The surface covered by this nanobody lay on a methyltransferase from Pithovirus LCPAC404, and took in helices, neighbouring strands and a loop near the start of the chain. All structures and binding effects described here came from computer models of the interface, not from measurements.

Target sequence, possibly one domain of the protein: MFTEDWYPNDQIINLVNLLQKTTDLSGAIIEIGCWEGKSTTYLAKGAYPETVICNDTWLGNVAESQISGQEHITEKLLRERDVYKCFLENMKKETQNNFLVVKEDCLKWLPTLKTPVKFCHIDASHEYESVNATIKLLLPLMVKGGILCGDDFLNSNMGRSDLHGGVERAVRENLPGFNHINNLWYWKKT

Starting nanobody: QVQLQESGGGLVQAGGSLRLSCAASGRISSINKTGWYRQAPGKERELVATIYPLDITDYADSVRGRFTIARDNAKNTVYLQMNSLNPEDTAVYYCNAVLFDFWGQKEYDYWGQGTQVTVSS

Here is the predicted structure of the unmutated complex.
């Protein structure tokens, strides 16, 4: 059961539509930042019978907490519930089990990935350095016509503008030709 | 390009049921959503129901619980099942398909010719 509505229904519909633009391509389908699996369940449904690689530490956004000096809401929720267990339950309940889990820091995992990527949704950290590094690690893996997208383009999650300005900055610096609809940013590799 | 063909309209008595069909042809994998609209005489066209990818649906309040939109991907057809019909449901019903070009951020609408539904009291 999802405890927070981190991803509005309109963005989920747009996300699934973007995924479906890659149907005729070969490559991995990845979500970085899964939490309880709300967007992940829809990506798995939309990707079926293909597998979605689900990457998250399920430990919260430690970097944002260290910057703010306050506990990030994801870390508080982890003390109150086992989010990884909820993610697995939601995926088993809502999908055809067409997913693989990578329980690891994406900045440690992505350098080891050798598989071409056709679709990746980034929704992990809002901090510029982390988002920037994630995009740069993904770019050489993206196939022609593949789509890179993510959340939080416009917003501050904790009333701190520098936390959400980091996503917009990273996207603008790395992904010429990107677009966005509200907080959902997207880019196609030409 | 998408072409839409409606069918299933007709005359029905109050309390009855009808099922409308919207068959799509052309580049159907590009359709982002399909909907049914209706227009009663002297009134503006209004949205009735929408179906999105993964069969996510939405309904106008006036039809919620009575109408059901569904998709049969094998036939490239979207259906509107209309139950418990009343005379206020009398209208021309139109099928609409929407394609969204994410990179041009431009929306393209395709419409069928419409099918008449008449509910007698």
């Amino acid at each position: 059961m999802f405890t927070e509505d981190w991803y509005p229904n309109d963005q989920i519909i747009n996300l699934v539509n973007l995924l479906q633009k890659t149907t005729d391509l070969s490559g991995a389908i990845i979500e970085i930042g899964c939490w309880e699996g709300k967007s992940t369940t829809y990506l798995a449904k939309g990707a079926y019978p293909e597998t979605v690689i689900c990457n998250d530490t399920w430990l919260g956004n430690v970097a944002e907490s260290q910057i703010s000096g306050q506990e990030h809401i994801t870390e508080k929720l982890l003390r109150e519930r086992d989010v990884y267990k909820c993610f697995l339950e939601n995926m088993k309940k809502e999908t055809q089990n067409n997913f693989l889990v990578v329980k690891e820091d994406c900045l440690k995992w992505l350098p080891t990935l050798k598989t071409p990527v056709k679709f990746c949704h980034i929704d992990a950290s809002h901090e510029y350095e982390s988002v920037n590094a994630t995009i740069k690690l993904l770019l050489p893996l993206m196939v022609k016509g593949g789509i890179l997208c993510g959340d939080d383009f416009l917003n501050s999650n904790m009333g701190r503008s520098d936390l959400h300005g980091g996503v917009e900055r990273a996207v603008r610096e790395n992904l010429p030709g990107f677009n966005h609809i509200n907080n959902l940013w997207y880019w196609k590799k030409t | 390009q998408v072409q839409l063909q409606e069918s299933g309209g007709g005359l029905v008595q109050a309390g009855g049921s009808l099922r409308l069909s919207c068959a799509a042809s052309g580049r159907i994998s590009s359709i982002n959503k399909t909907g049914w609209y209706r227009q009663a005489p002297g009134k503006e066209r209004e949205l009735v129901a929408t179906i999105y990818p993964l069969d996510i649906t939405d309904y106008a309040d006036s039809v919620r619980g009575r109408f059901t939109i569904a998709r049969d991907n094998a036939k490239n057809t979207v259906y509107l099942q209309m139950n418990s019909l009343n005379p206020e449901d009398t209208a021309v019903y139109y099928c609409n398909a929407v394609l969204f070009d994410f990179w041009g951020q431009k929306e393209y609408d395709y419409w069928g010719q419409g099918t008449q539904v008449t509910v007698s009291s």

Numbering runs sequentially along each chain, not by an antibody scheme, and residues are the nanobody's unless identified as the target's. At the start, CDR2 lay against the target's helical residues I13, V16 and Y42, while CDR3 reached from target N14 and L18 across to the strands. Each round mutated the working design, the best so far, and was compared with it.

Round 1 tried Y52Q+I56W in CDR2, where Y52 touched target I13 and I56 touched target I13 and Y42. The variant was far less likely to bind, by the model, and was dropped. No reliable pose emerged. Glutamine may have covered the isoleucine poorly, or tryptophan may have been too bulky.

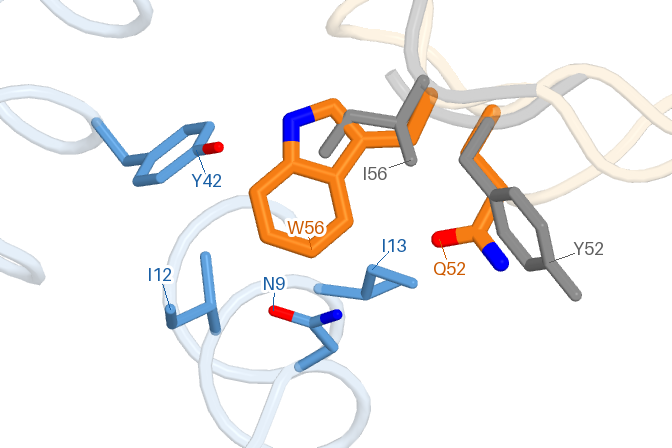
Y52Q+I56W overlaid on the earlier pose near target I13 and Y42, with old side chains gray, new ones orange and target residues blue. Each close-up shows one of several predicted models, with close polar atoms joined by dashes; the discussion ignores those that don't recur across predictions.

Round 2 made F102Y+G104E in CDR3. F102 packed against target N14, N17, L18, K21, I181 and Y186, and its backbone hydrogen-bonded to that tyrosine; G104 had no steady contact. This was a better predicted binder and became the working design. Y102 kept those interactions and added hydrogen bonds to target N14 and N17, while E104 made no lasting contact. The hydroxyl probably suited the polar rim of this greasy site, although neither mutation was tested alone.

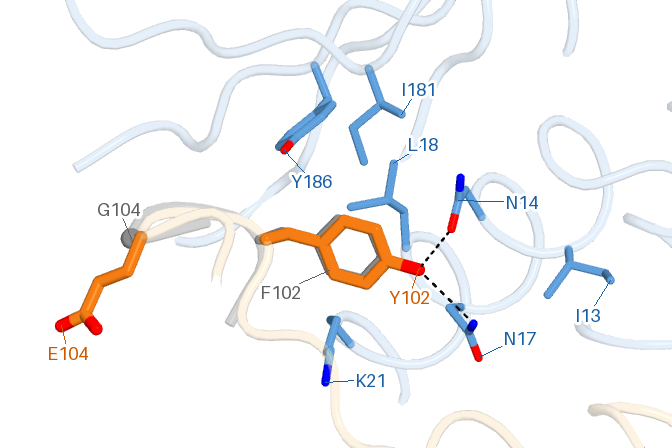
F102Y+G104E, with target N14, N17, L18, K21, I181 and Y186.

Round 3 introduced D58E, at a CDR2 residue with no steady hold on the target. Predicted binding hardly changed, so the working design stood. The longer side chain reached target Y7, packing and hydrogen-bonding there, but a new contact did not amount to a gain.

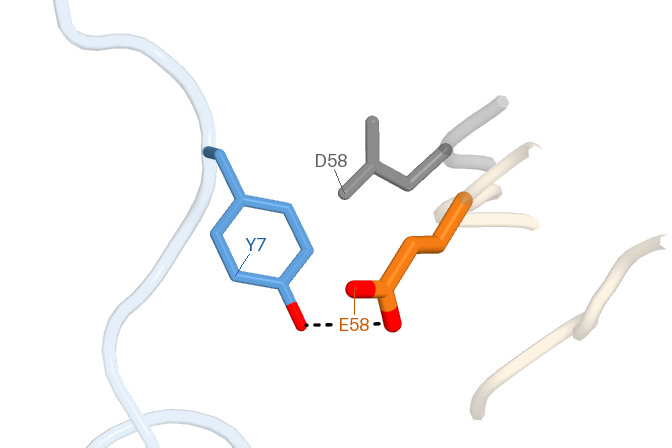
D58E beside target Y7.

Round 4 combined S30L+Y52F. S30, in CDR1, grazed target K21, and Y52 rested on target I13. The model found binding about equally likely, and neither mutation was kept. L30 still only brushed the lysine and F52 still covered the isoleucine, suggesting that the ring at 52 mattered more than its hydroxyl.

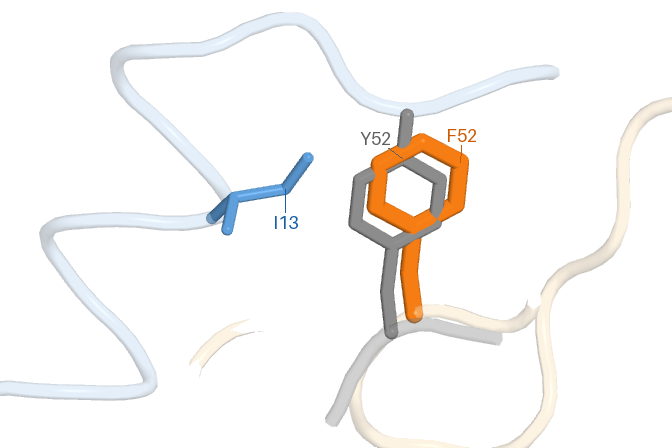
Y52F beside target I13.

In round 5, F100P+Y102D replaced two CDR3 rings: F100, against target I181, and Y102, between the target's helix and strands. A much poorer predicted binder resulted and was discarded. The model could not place it with confidence. Aspartate would bring a charge against nonpolar side chains, and proline might have distorted the loop.

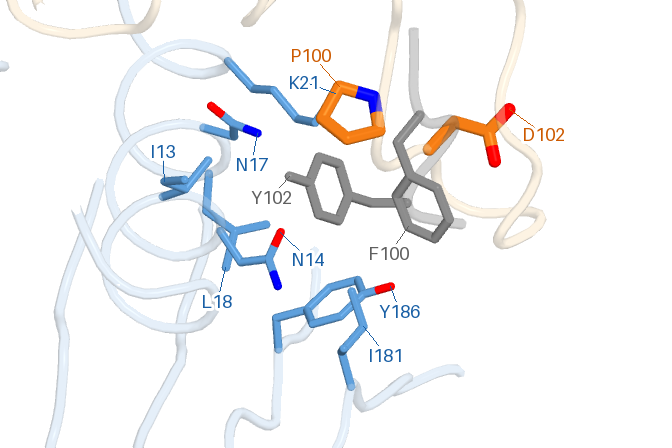
F100P+Y102D, with target N14, N17, L18, I181 and Y186.

Round 6 paired K33G+D58E, in CDR1 and CDR2, where neither old residue touched the target steadily. By the model, this variant was more likely to bind, and both mutations were carried forward. Neither new residue made steady contact, but the pose shifted, moving I56 from target P8, which it had been touching in the working design's model, onto target I13. Since D58E alone had been neutral, the gain probably required K33G. Removing the lysine may have let the loops settle differently, but the contacts gave no direct explanation.

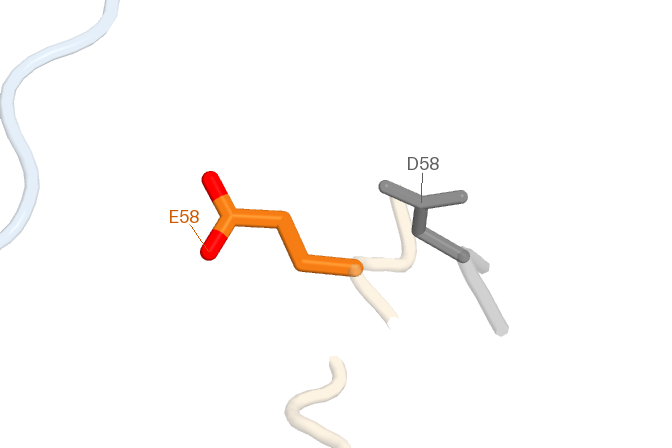
D58E, with no target residue close enough to be drawn.

Round 7 tested Y52R+Y102R, replacing the tyrosine on target I13 and the one bonded to target N14 and N17. Binding became far less likely in the model, and the pair was rejected. There was no dependable pose. Flexible, charged arginines were presumably poor substitutes for rings on nonpolar surfaces, and one would have sat near the like charge of target K21.

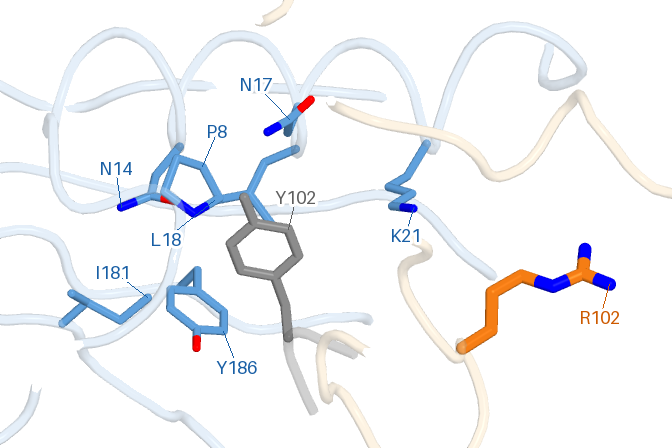
Y102R overlaid on the earlier pose, near target N14, N17, L18, K21 and Y186.

Round 8 brought I56L+Y102N. I56 lay on target I13 and Y42, and Y102 still spanned helix and strands. The outcome was a far poorer predicted binder, which was set aside. In a shifted pose, L56 lost target Y42. N102 retained target L18 and Y186, including the backbone bond, but lost the rest, even the hydrogen bonds to the asparagines. Although polar, it was probably too short to replace tyrosine.

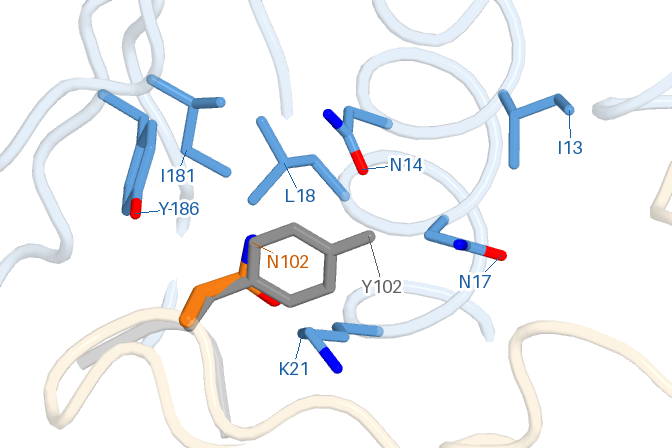
Y102N, with target N14, N17, L18, K21, I181 and Y186.

Round 9 used L54I+Y102N, changing the same tyrosine along with the leucine that met target V16, Y42, K45 and G46. This variant was less likely to bind, by the model, and was not retained. The pose moved, I54 lost target G46, and N102 showed the same reduced contacts as before. Their shared mutation made Y102N the likeliest cause in both rounds, while the milder decline here hinted that its partner mattered too.

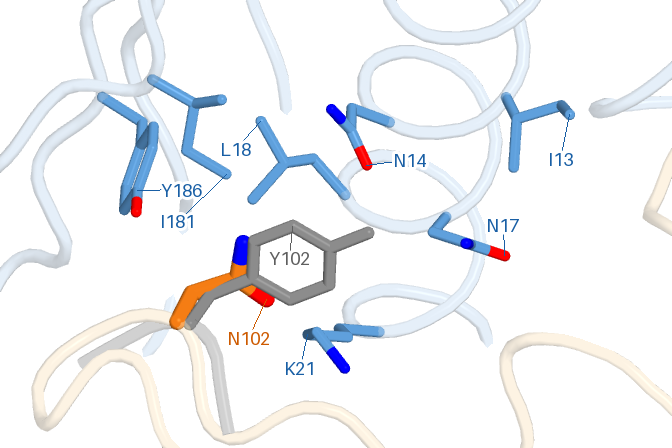
Y102N, with target I13, N14, N17, L18 and Y186.

Round 10 made P53V alone, at a CDR2 proline touching target N17 and Q20. The model rated it more likely to bind, and it joined the working design. V53 packed against target I13 and V16 instead, while N32 lost target N17 and L54 lost target G46. Trading polar neighbours for hydrophobic ones apparently outweighed those losses; freeing the backbone from proline may also have helped.

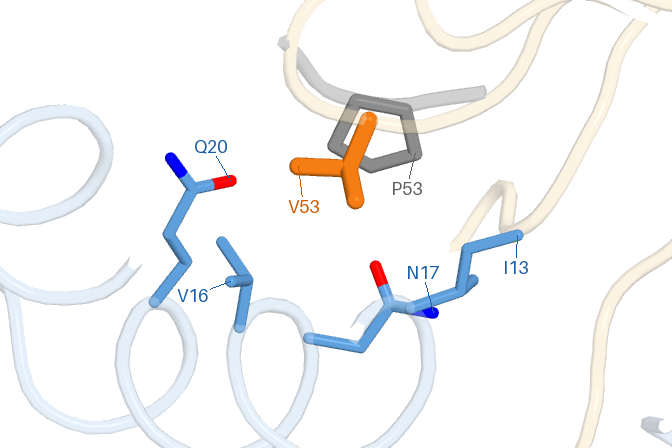
P53V, with target I13, V16, N17 and Q20.

Round 11 applied Y52S+V53A to the residues covering target I13 and, for the valine, target V16. This made a much poorer predicted binder, so the working design stayed. S52 had no steady contact, A53 only skimmed the helix, and the pose shifted. A new salt bridge from R27 to target D24 did not compensate, probably because the small side chains gave up too much hydrophobic packing.

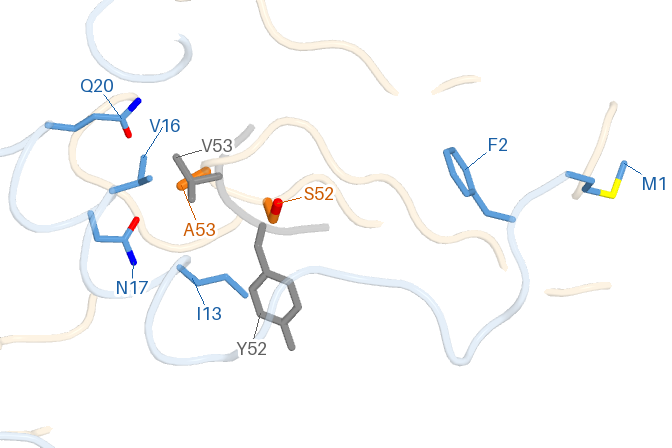
Y52S+V53A, with target I13, V16, N17 and Q20.

Round 12 placed E58K+L99K at CDR2 and CDR3 positions lacking steady target contacts. The predicted chance of binding stayed about level, and the mutations were left behind. K58 formed a salt bridge with target D10, while K99 found no partner. Position 58 seemed to accept either charge, perhaps because water competes for interactions at an interface's edge.

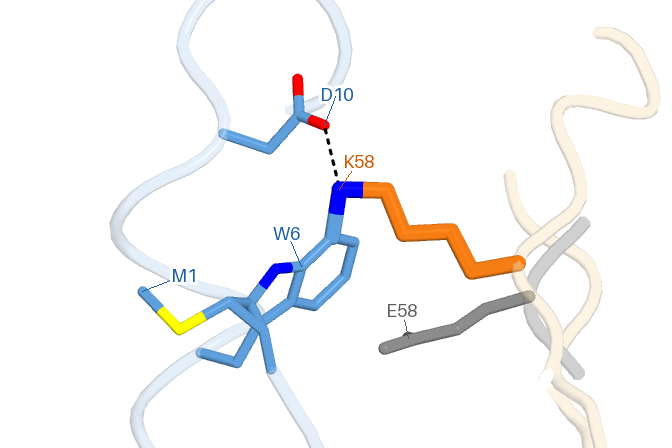
E58K, with target M1, W6 and D10.

Round 13 tried G33L+W103D. G33 made no steady contact, whereas W103, in CDR3, packed against target L18, I147 and K188 and made a backbone hydrogen bond to target N179. The variant was much less likely to bind, by the model, and was dropped. L33 reached target W6, and D103 kept the backbone bond and formed a salt bridge with target K188, but lost the tryptophan's packing. That loss was a plausible cause, though restoring bulk at 33 could also have hurt.

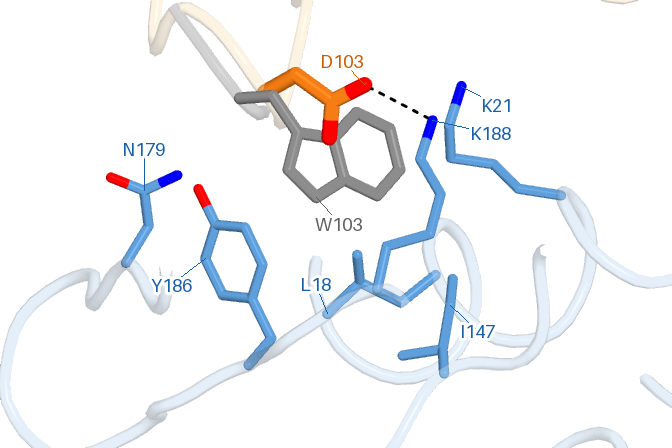
W103D, with target L18, I147, N179 and K188.

In round 14, Y52E+L54D altered the ring on target I13 and the leucine on target V16, Y42 and K45. Predicted binding fell sharply, and neither mutation was adopted. No convincing pose was found. Burying acids against this mostly nonpolar patch would be costly, even with a target lysine nearby.

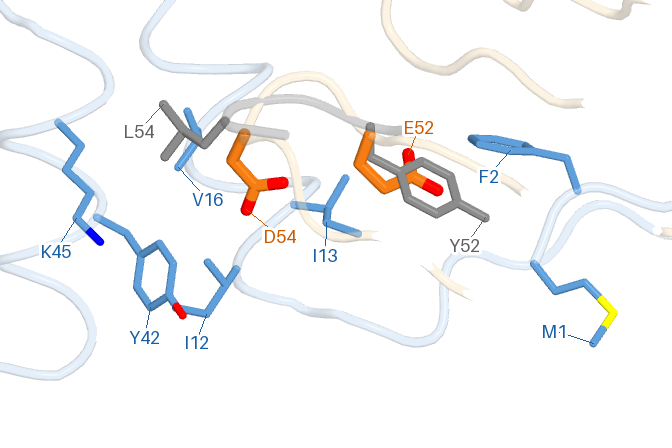
Y52E+L54D overlaid on the earlier pose, near target I13, V16, Y42 and K45.

Round 15 made E107R, at a CDR3 residue that packed against and hydrogen-bonded to target W6. It was neither a better nor a poorer predicted binder, and the glutamate stayed. R107 had no steady contact, while N32, L54 and I56 regained neighbours on the target's helices. Either the interaction with target W6 was dispensable or those gains offset its loss.

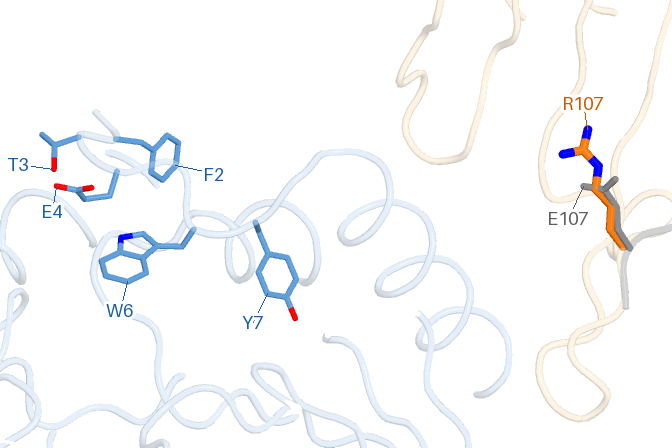
E107R, with target F2, T3, E4, W6 and Y7.

Round 16 combined E58Q+W103Y. E58 had no steady partner, and W103 lay against target L18, I147 and K188. The model judged the pair less likely to bind, so it was declined. Q58 stayed clear of the target, while Y103 touched target Y186 and K188 but lost target L18, I147 and the backbone bond to N179. Given the earlier tolerance at 58, the smaller ring was the likelier cause.

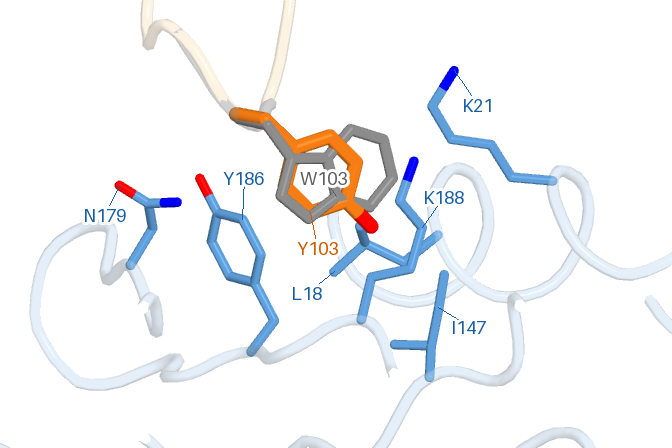
W103Y, with target L18, I147, N179, Y186 and K188.

The best design overall was the one reached in round 10, carrying K33G+P53V+D58E+F102Y+G104E. It was a far better predicted binder than the starting nanobody, with a confidently modelled interface.

Final nanobody: QVQLQESGGGLVQAGGSLRLSCAASGRISSINGTGWYRQAPGKERELVATIYVLDITEYADSVRGRFTIARDNAKNTVYLQMNSLNPEDTAVYYCNAVLFDYWEQKEYDYWGQGTQVTVSS

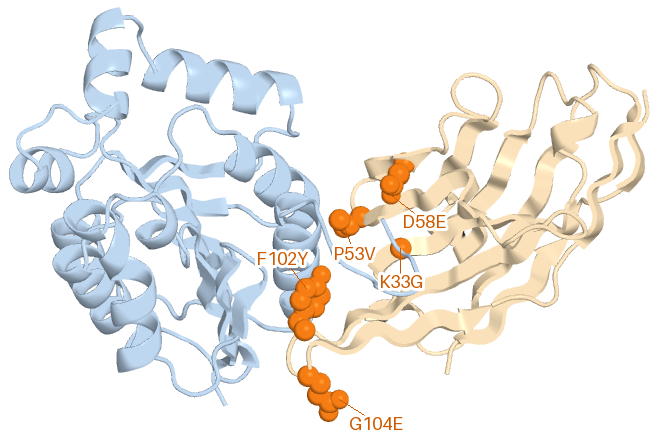
The final complex, with the target pale blue, the nanobody pale orange and side chains that differ from the start as orange spheres.

For this target, the predictions favored hydrophobic coverage by both CDR2 and CDR3. On the helical patch around target I13, V16 and Y42, that meant an aromatic ring at 52, valine at 53, and aliphatic side chains at 54 and 56. In CDR3, they favored tyrosine at 102, combining broad packing with hydrogen bonds to target N14 and N17, and tryptophan at 103, reaching target L18 and I147. F100 against target W6 and I181, and Q105 bonded to target H180 and Y186, completed this face, though their individual contributions were never isolated.

Glycine at 33 accompanied a predicted gain, while positions 30, 58, 99 and 107 appeared tolerant. The changes to avoid were those that shrank or charged the central side chains at 52 to 54, 102 and 103, bearing in mind that these were tested in pairs. In these models, a new salt bridge never made up for lost hydrophobic packing.